# Nanobody substitutions against a MarR family regulator

The target is a MarR family DNA-binding transcriptional regulator from Bacillota, possibly a single domain of it.

Target sequence: MQGLLQRFFSLHRPLLSKLNELLGEYNLSYSLWQVILYLKNNQPSSLVDIANYYDIEKPSITRRVHRLEEGLIVKTISGKDRREKIIELTEIGEELYKVCRERITELENNVVRDISENDQISTFETLTKIQKNITNEKEI

Starting nanobody (VHH): QVQLVESGGGLVQPGGRLRLSCAASGFTFSKATLQWYRQSPGTERELVAAIIPKLDKADYGDSVKGRFTISRDNAKTTVYLEMNSLKPEDTATYYCSAWNPEGKYWGRGTQVTVSS

Structure prediction before any mutation:
Amino acid sequence: MQGLLQRFFSLHRPLLSKLNELLGEYNLSYSLWQVILYLKNNQPSSLVDIANYYDIEKPSITRRVHRLEEGLIVKTISGKDRREKIIELTEIGEELYKVCRERITELENNVVRDISENDQISTFETLTKIQKNITNEKEI
Amino acid sequence: QVQLVESGGGLVQPGGRLRLSCAASGFTFSKATLQWYRQSPGTERELVAAIIPKLDKADYGDSVKGRFTISRDNAKTTVYLEMNSLKPEDTATYYCSAWNPEGKYWGRGTQVTVSS
């Protein structure tokens, strides 16, 4: 289908903008939220694991984690190796996740308003298939 | 342009009390996470207390819980630390700090000395 990628990118930026505005109310950004979300699903975790999951350079993840530690959202729990940090959410971080998750769910519901459940499911499955095609694409 | 100015430190006897103040400017005070840290010579800076505004929650270090209270006055853009039942081990330089997505900001500190 011609124009599919243009449609996708025209959607992505306004969604990200709304998400950053929402998260900004809690002193967060999407980049900081990515760490919180990963930890909620995968904690305890190393910085390398987070960097690999998002395909983001480790120095960037290190800076995000440092910012979250400064905000009392993330803590280091490993004492074995000072170079290998293992991190998890604090009690504050867990509570902040719950509050932000609720607000993000409200945004998601608004974004799909007046769209049938069948169309929502079909879209979700189609995006998953597209992601697989991109990931398994042979290099040229 | 961010300023955090601590005051209220001094010399106090064991069992005494002090109230620290931190006047803030140059950022949106009501939305920032506000913190008190302390540091004694030869030690690492440690968290004493914090207010996380949207969670309506205060957090305290284990060694000060029950004795110290953090509070804020948004109209005066001032954060406070009420210190009761002071002990010699509370002797330190106390620093006010603010955190938001743009950065972490520090005051110059105020000295608290607990000695008989």
């Amino acid at each position: 289908m011609q124009g599919l990628l243009q449609r996708f990118f025209s959607l992505h930026r306004p969604l990200l903008s709304k998400l950053n505005e929402l998260l900004g109310e809690y002193n967060l950004s999407y980049s900081l939220w990515q760490v919180i979300l990963y930890l909620k699903n995968n904690q305890p975790s190393s910085l390398v694991d987070i960097a690999n999951y998002y395909d983001i350079e480790k120095p960037s993840i290190t800076r995000r984690v440092h910012r979250l530690e400064e905000g009392l959202i993330v803590k280091t729990i490993s004492g074995k190796d000072r170079r290998e940090k293992i991190i998890e959410l604090t009690e504050i971080g867990e509570e902040l996740y719950k509050v932000c998750r609720e607000r993000i769910t409200e945004l998601e519901n608004n974004v799909v308003r007046d769209i049938s459940e069948n169309d929502q499911i079909s879209t979700f499955e189609t995006l998953t298939k597209i992601q697989k095609n991109i990931t398994n694409e042979k290099e040229i | 342009q961010v300023q955090l100015v601590e005051s209220g430190g001094g010399l106090v006897q064991p069992g005494g009390r002090l109230r620290l103040s931190c006047a803030a400017s140059g950022f949106t005070f009501s939305k920032a996470t506000l913190q008190w840290y302390r540091q004694s010579p030869g030690t690492e800076r440690e968290l004493v207390a914090a207010i996380i505004p949207k969670l309506d929650k205060a957090d305290y270090g284990d060694s000060v819980k029950g004795r110290f209270t953090i509070s804020r006055d948004n109209a005066k853009t001032t954060v406070y630390l009420e210190m009761n039942s002071l002990k010699p081990e509370d002797t330190a330089t106390y620093y006010c700090s603010a955190w938001n997505p743009e950065g972490k900001y520090w005051g110059r500190g105020t000295q608290v000395t607990v000695s008989s």

Both chains are numbered sequentially, without antibody numbering. All structures and effects on binding were computed, not measured.

The site on the target comprised helical residues Gly24 to Tyr26, Arg67, Glu70, Gly71, Glu91, Ile92, Glu95, Leu96 and Val99, and loop residues Asn27, Leu28, Leu72 and Ile73. In the starting nanobody, the first lead, CDR2 covered target Glu25, Tyr26 and the helix from Glu91 to Val99. CDR3 lay against target Asn27 and the stretch from Arg67 to Ile73, while CDR1 Gln35 and framework Leu47 met target Leu72.

## N100T/P101R

The N100T/P101R variant was predicted to bind the target better and became the current lead. In CDR3, Asn100 had only grazed target Asn27 and Arg67, whereas Thr100 made a backbone hydrogen bond to Arg67. Arg101 kept proline's packing on target Asn27 and its backbone bond to Arg67. The added bond may explain the gain, though neither substitution was tested alone.

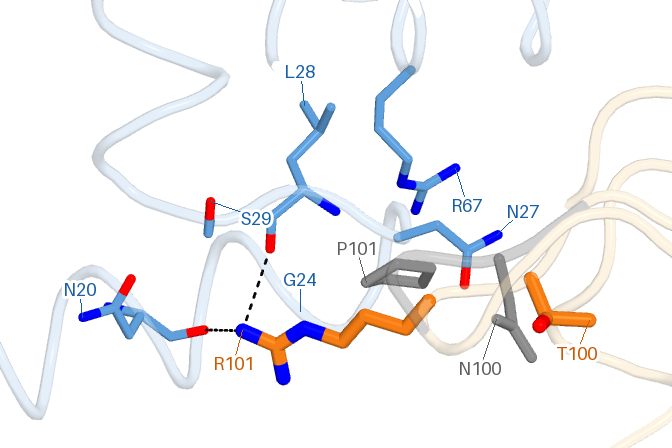
N100T/P101R near target Asn27 and Arg67, with old side chains in gray, new ones in orange and target residues in blue. These views use one predicted model apiece and draw its polar contacts as dashes; the description keeps to bonds found in a majority of the models.

## P53K/L55Y

The P53K/L55Y change in CDR2 was predicted to hurt binding badly and was dropped. Leu55 had packed against target Leu96 and Val99, but Tyr55 reached only Val99. Position 53 stayed marginal, brushing target Glu25 instead of Asn27. A rigid aromatic ring may fit this hydrophobic patch less well than a branched aliphatic chain.

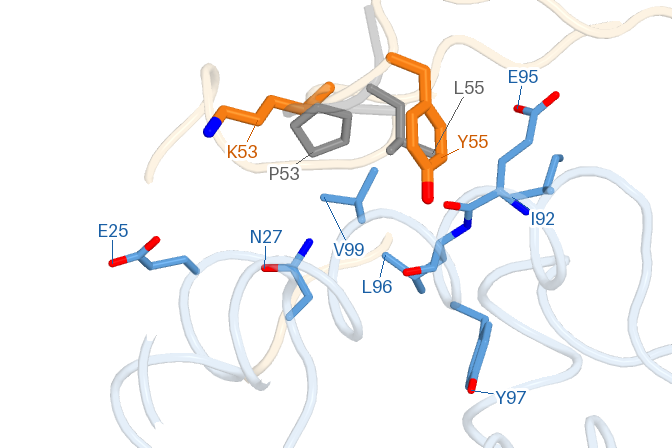
P53K/L55Y with target Glu25, Asn27, Leu96 and Val99.

## L55Y/T100R

When introduced into the current lead, L55Y/T100R severely impaired predicted binding and was rejected. Leu55 had rested on target Leu96 and Val99, and Thr100 had bonded to target Arg67. The variant could not be placed reliably on the target, so its contacts offered no explanation.

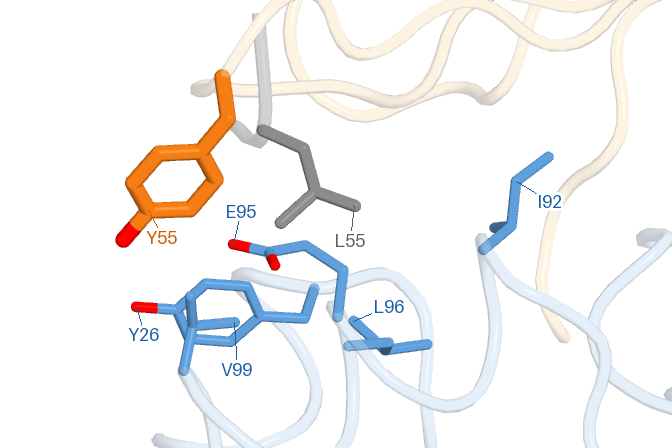
L55Y with target Tyr26, Leu96 and Val99.

## L55Y/K104L

The L55Y/K104L variant was expected to bind far worse and was discarded. Tyr55 touched target Tyr26 and Val99 but again missed Leu96. In CDR3, Leu104 still packed on target Glu70 but could not replace lysine's hydrogen bond to its backbone. Binder Asp59 also came near the like-charged target Glu91, while Trp99 and Arg101 gained backbone bonds to target Asn27. Tyr55 was the common factor in these large setbacks, making it the likely cause, though it was never isolated.

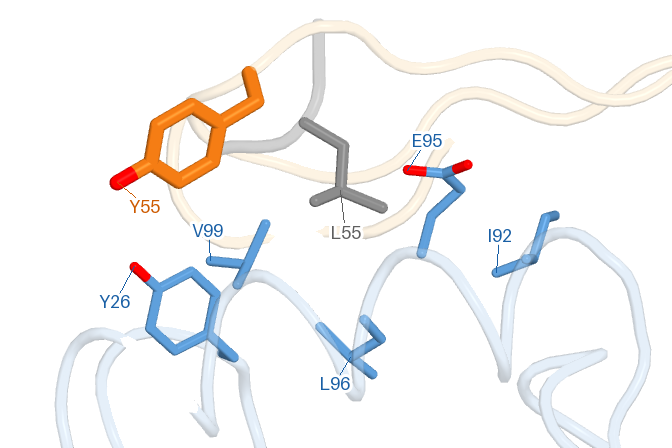
L55Y beside target Tyr26, Ile92, Leu96 and Val99.

## D59E/T100S

The D59E/T100S change was roughly neutral for predicted binding, and the lead stayed. In CDR2, Glu59 kept the packing on target Ile92 but brought its negative charge close to Glu91. Ser100 lost the backbone bond to target Arg67, and binder Gln35 and Trp99 lost packing on target Leu72 and Asn27, respectively. Arg101 may have compensated by bonding to target Asn27 and packing on Leu28.

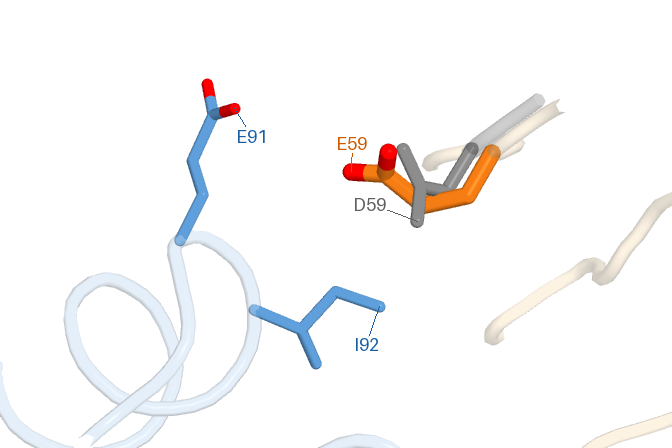
D59E with target Glu91 and Ile92.

## Q35L/W99R

Introducing Q35L/W99R greatly weakened modelled binding, and it was not kept. Trp99 had spread across target Asn27, Arg67, Glu70, Gly71 and Ile73. Arg99 formed a salt bridge with target Glu70, but covered less surface and sat beside the positive Arg67. Leu35 gave up glutamine's hydrogen bond to the target Glu70 backbone and its packing on Leu72. Binder residues 100 and 101 also lost their bonds to target Arg67. The salt bridge and scattered new contacts apparently could not offset these losses.

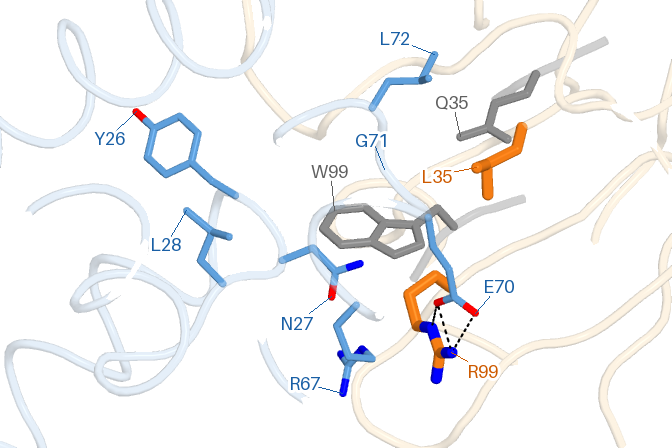
Q35L/W99R with target Asn27, Arg67, Glu70, Gly71 and Leu72.

## P53T/K54Q

The P53T/K54Q variant was predicted to bind about as well as the current lead and was not adopted. Lys54 had formed a salt bridge with target Glu25 and packed on Tyr26. Gln54 traded the bridge for a hydrogen bond to the Tyr26 backbone and wider packing that included target Asn27 and Leu96, plausibly an even exchange. Thr53 made no consistent contact.

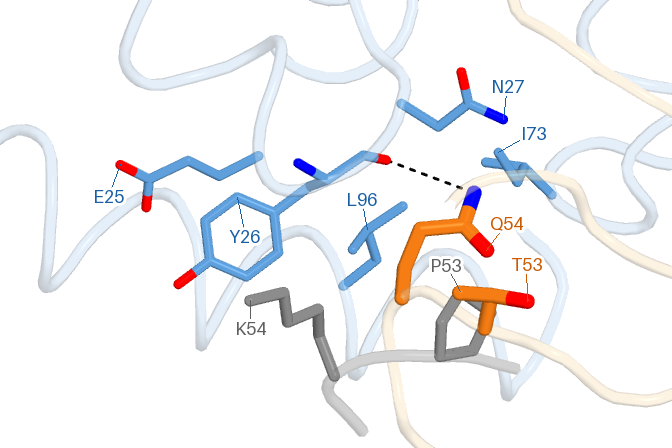
P53T/K54Q with target Glu25, Tyr26, Asn27 and Leu96.

## P53I/L55I/K104N

The P53I/L55I/K104N change helped predicted binding and gave the new lead. Ile55 kept leucine's contacts with target Leu96 and Val99 and added Tyr26 and Glu95. Binder Ile52 also reached target Leu96, and Lys31 packed on target Glu25. Ile53 had no stable contact, and Asn104 gave up the hydrogen bond to target Glu70. Lys31 and Arg101 lost backbone bonds too, so closer CDR2 packing is the likeliest source of the gain, although no substitution was isolated.

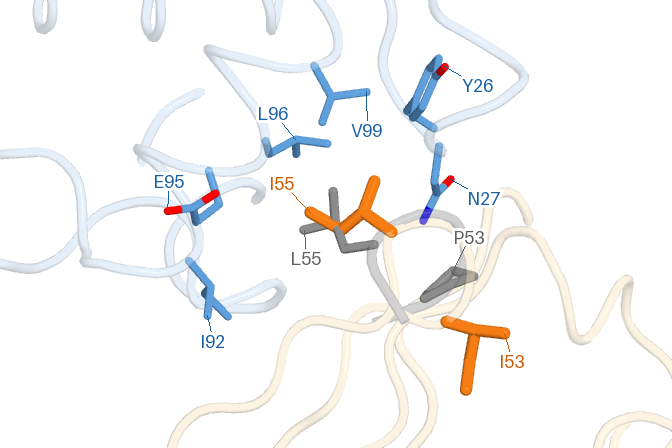
P53I/L55I with target Tyr26, Glu95, Leu96 and Val99.

## K57N/R101K

In the current lead, K57N/R101K impaired predicted binding and was set aside. Asn57 packed on target Glu95 as lysine had, and Lys101 kept the backbone bond to target Asn27, so the contacts did not explain the decline. Removing a positive charge near target Glu91 and Glu95 may have contributed.

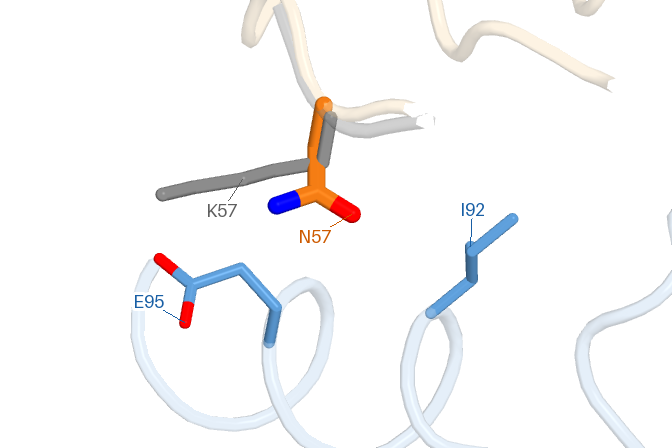
K57N with target Ile92 and Glu95.

## I52V/A58T

The I52V/A58T variant was expected to bind better and was carried forward as the lead. The shorter Val52 stayed on target Ile92 but left Leu96, and Thr58 lost alanine's faint contact with Ile92. Nearby, binder Lys57 gained packing on target Glu91 and Ile92. The benefit may therefore have been indirect, with CDR2 settling differently against this acidic helix.

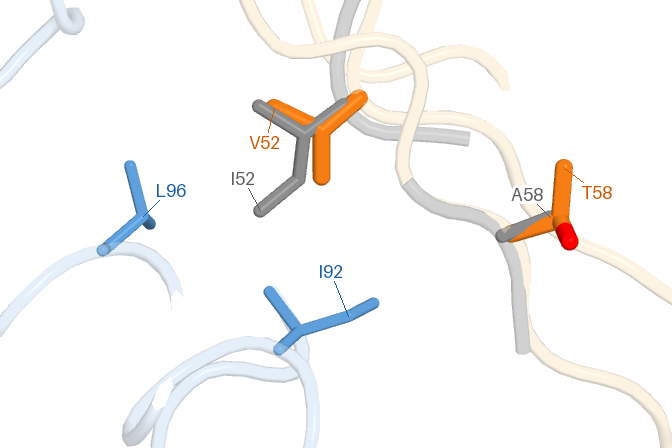
I52V/A58T with target Ile92 and Leu96.

## K31L/R101I/N104Q

The K31L/R101I/N104Q change hurt modelled binding and was dropped. Leu31 in CDR1 still packed on target Glu25, Ile101 kept the backbone bond to target Asn27 and added packing there, and Gln104 packed on target Glu70. However, binder Lys54 lost its salt bridge with Glu25. That loss, along with the removal of positive side chains facing an acidic site, may have outweighed the added packing.

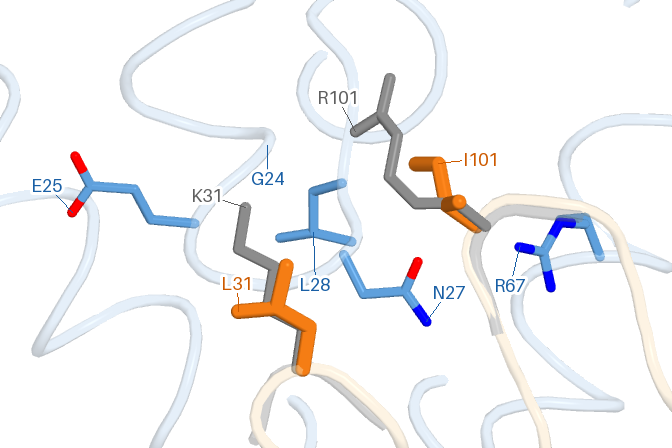
K31L/R101I with target Glu25, Asn27 and Arg67.

## T33I/W99A/T100V

When introduced into the current lead, T33I/W99A/T100V sharply reduced predicted binding and was rejected. Ala99 only skimmed the surface that tryptophan had covered, losing the hydrogen bonds to target Asn27 and Arg67. Val100 lost its backbone bond to Arg67, while Ile33 in CDR1 packed more closely on target Gly71. Removing the indole ring probably mattered most, since a methyl group cannot fill its space.

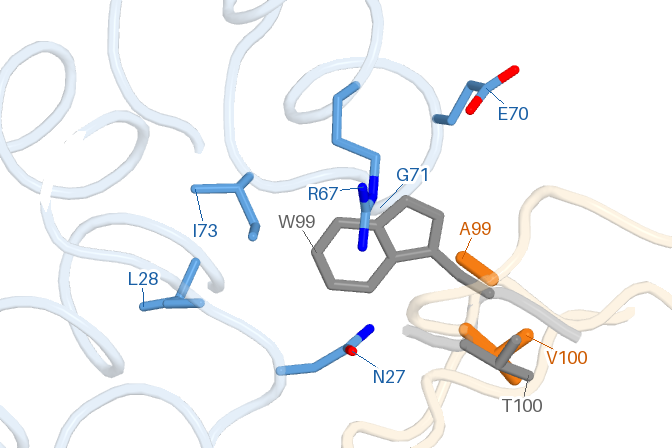
W99A/T100V with target Asn27, Arg67, Glu70, Gly71 and Ile73.

## Q35Y/T100S/R101Y

The Q35Y/T100S/R101Y variant was predicted to bind much worse, and the lead was unchanged. Tyr35 kept glutamine's contacts with target Glu70 and Leu72, and added packing and a hydrogen bond at Gly71. Ser100 and Tyr101 preserved the backbone bonds to target Arg67 and Asn27, respectively. The contacts did not account for the drop, though added bulk or the lost arginine charge could have played a part.

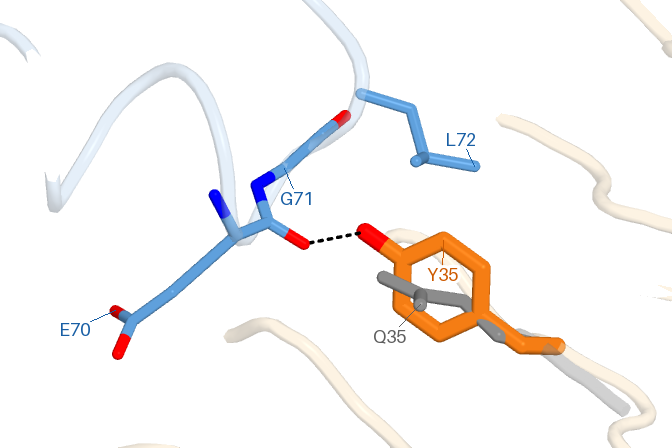
Q35Y with target Glu70, Gly71 and Leu72.

## K54L/D59E

The K54L/D59E change was computed to hurt binding and was not retained. Leu54 still packed on target Tyr26 but could not pair with Glu25, and unlike the earlier glutamine it offered no hydrogen bond in exchange. Glu59 stayed on target Ile92 and again approached Glu91. Since D59E had appeared in a neutral design, the loss of polarity at position 54 is the more likely cause.

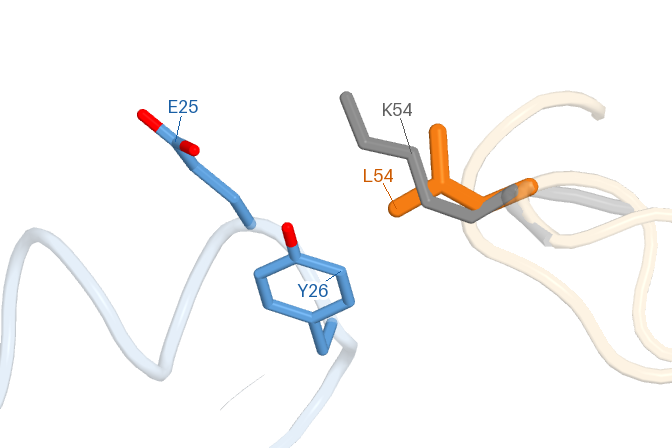
K54L with target Glu25 and Tyr26.

## Q35K/I55M/W99I

Adding Q35K/I55M/W99I strongly impaired predicted binding, and the design was discarded. Of tryptophan's broad footprint, Ile99 retained only target Glu70, and neighboring Thr100 lost its bond to target Arg67. Met55 held target Glu95 and Leu96 but released Tyr26 and Val99. Lys35 reproduced glutamine's contacts. Thinner packing in both CDR2 and CDR3 probably drove the result, despite a new hydrogen bond from binder Asn104 to target Glu70.

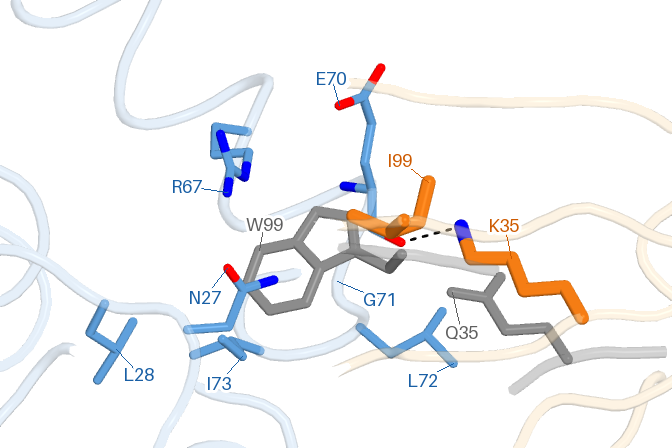
Q35K/W99I with target Asn27, Arg67, Glu70, Leu72 and Ile73.

## T33K/D59E/G103L

The T33K/D59E/G103L variant was expected to bind far worse and was not taken forward. Where threonine had barely reached target Gly71, Lys33 bonded to its backbone and packed on Gly71 and Leu72. Glu59 stayed on target Ile92, and Leu103 in CDR3 only brushed target Glu70. Despite some new contacts elsewhere, binder Gln35 lost its bond to target Glu70, Trp99 its bond to target Asn27, and Lys57 its packing on target Ile92. The larger side chains may have shifted the binder's seating.

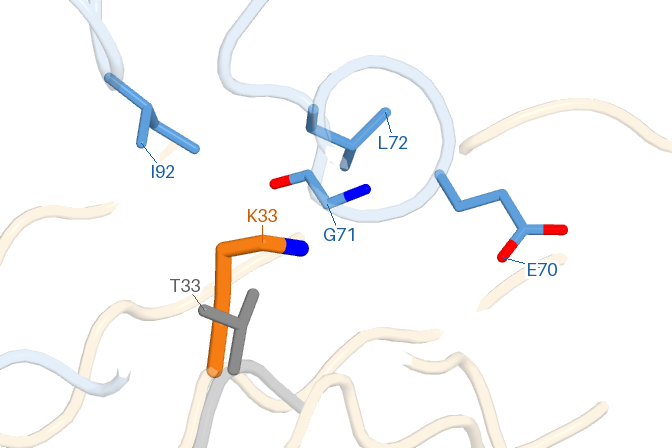
T33K with target Glu70, Gly71 and Leu72.

## Final design

The best design carried I52V/P53I/L55I/A58T/N100T/P101R/K104N. It was predicted to bind far better than the starting nanobody, with a confidently modelled interface.

Final sequence: QVQLVESGGGLVQPGGRLRLSCAASGFTFSKATLQWYRQSPGTERELVAAIVIKIDKTDYGDSVKGRFTISRDNAKTTVYLEMNSLKPEDTATYYCSAWTREGNYWGRGTQVTVSS

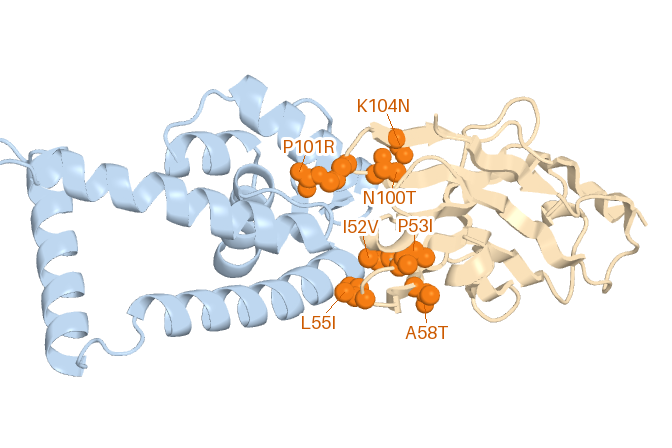
The final complex, with the target in pale blue, the binder in pale orange and side chains that differ from the start as orange spheres.

## What the predictions favor

Every design combined substitutions, so preferences at single positions are inferences.

In CDR3, the predictions favor tryptophan at 99, spanning target Asn27, Arg67, Glu70, Gly71 and Ile73. Designs with arginine, alanine or isoleucine there all fared far worse. Thr100 and Arg101 supported it through backbone bonds to target Arg67 and Asn27.

In CDR2, they favor a branched aliphatic residue at 55, preferably isoleucine, against target Tyr26, Glu95, Leu96 and Val99, with valine at 52 on target Ile92. Position 54 suited lysine or glutamine, which can bond to target Glu25 or Tyr26, and position 57 suited lysine beside the acidic helix. Positions 53, 58 and 104 needed little direct contact.

Around target Glu70 to Leu72, they favor keeping binder Gln35 and Leu47, with the small Thr33 alongside. They argue against tyrosine at 55, leucine at 54, larger residues at 33 and removing positive charge that faces the target's glutamates.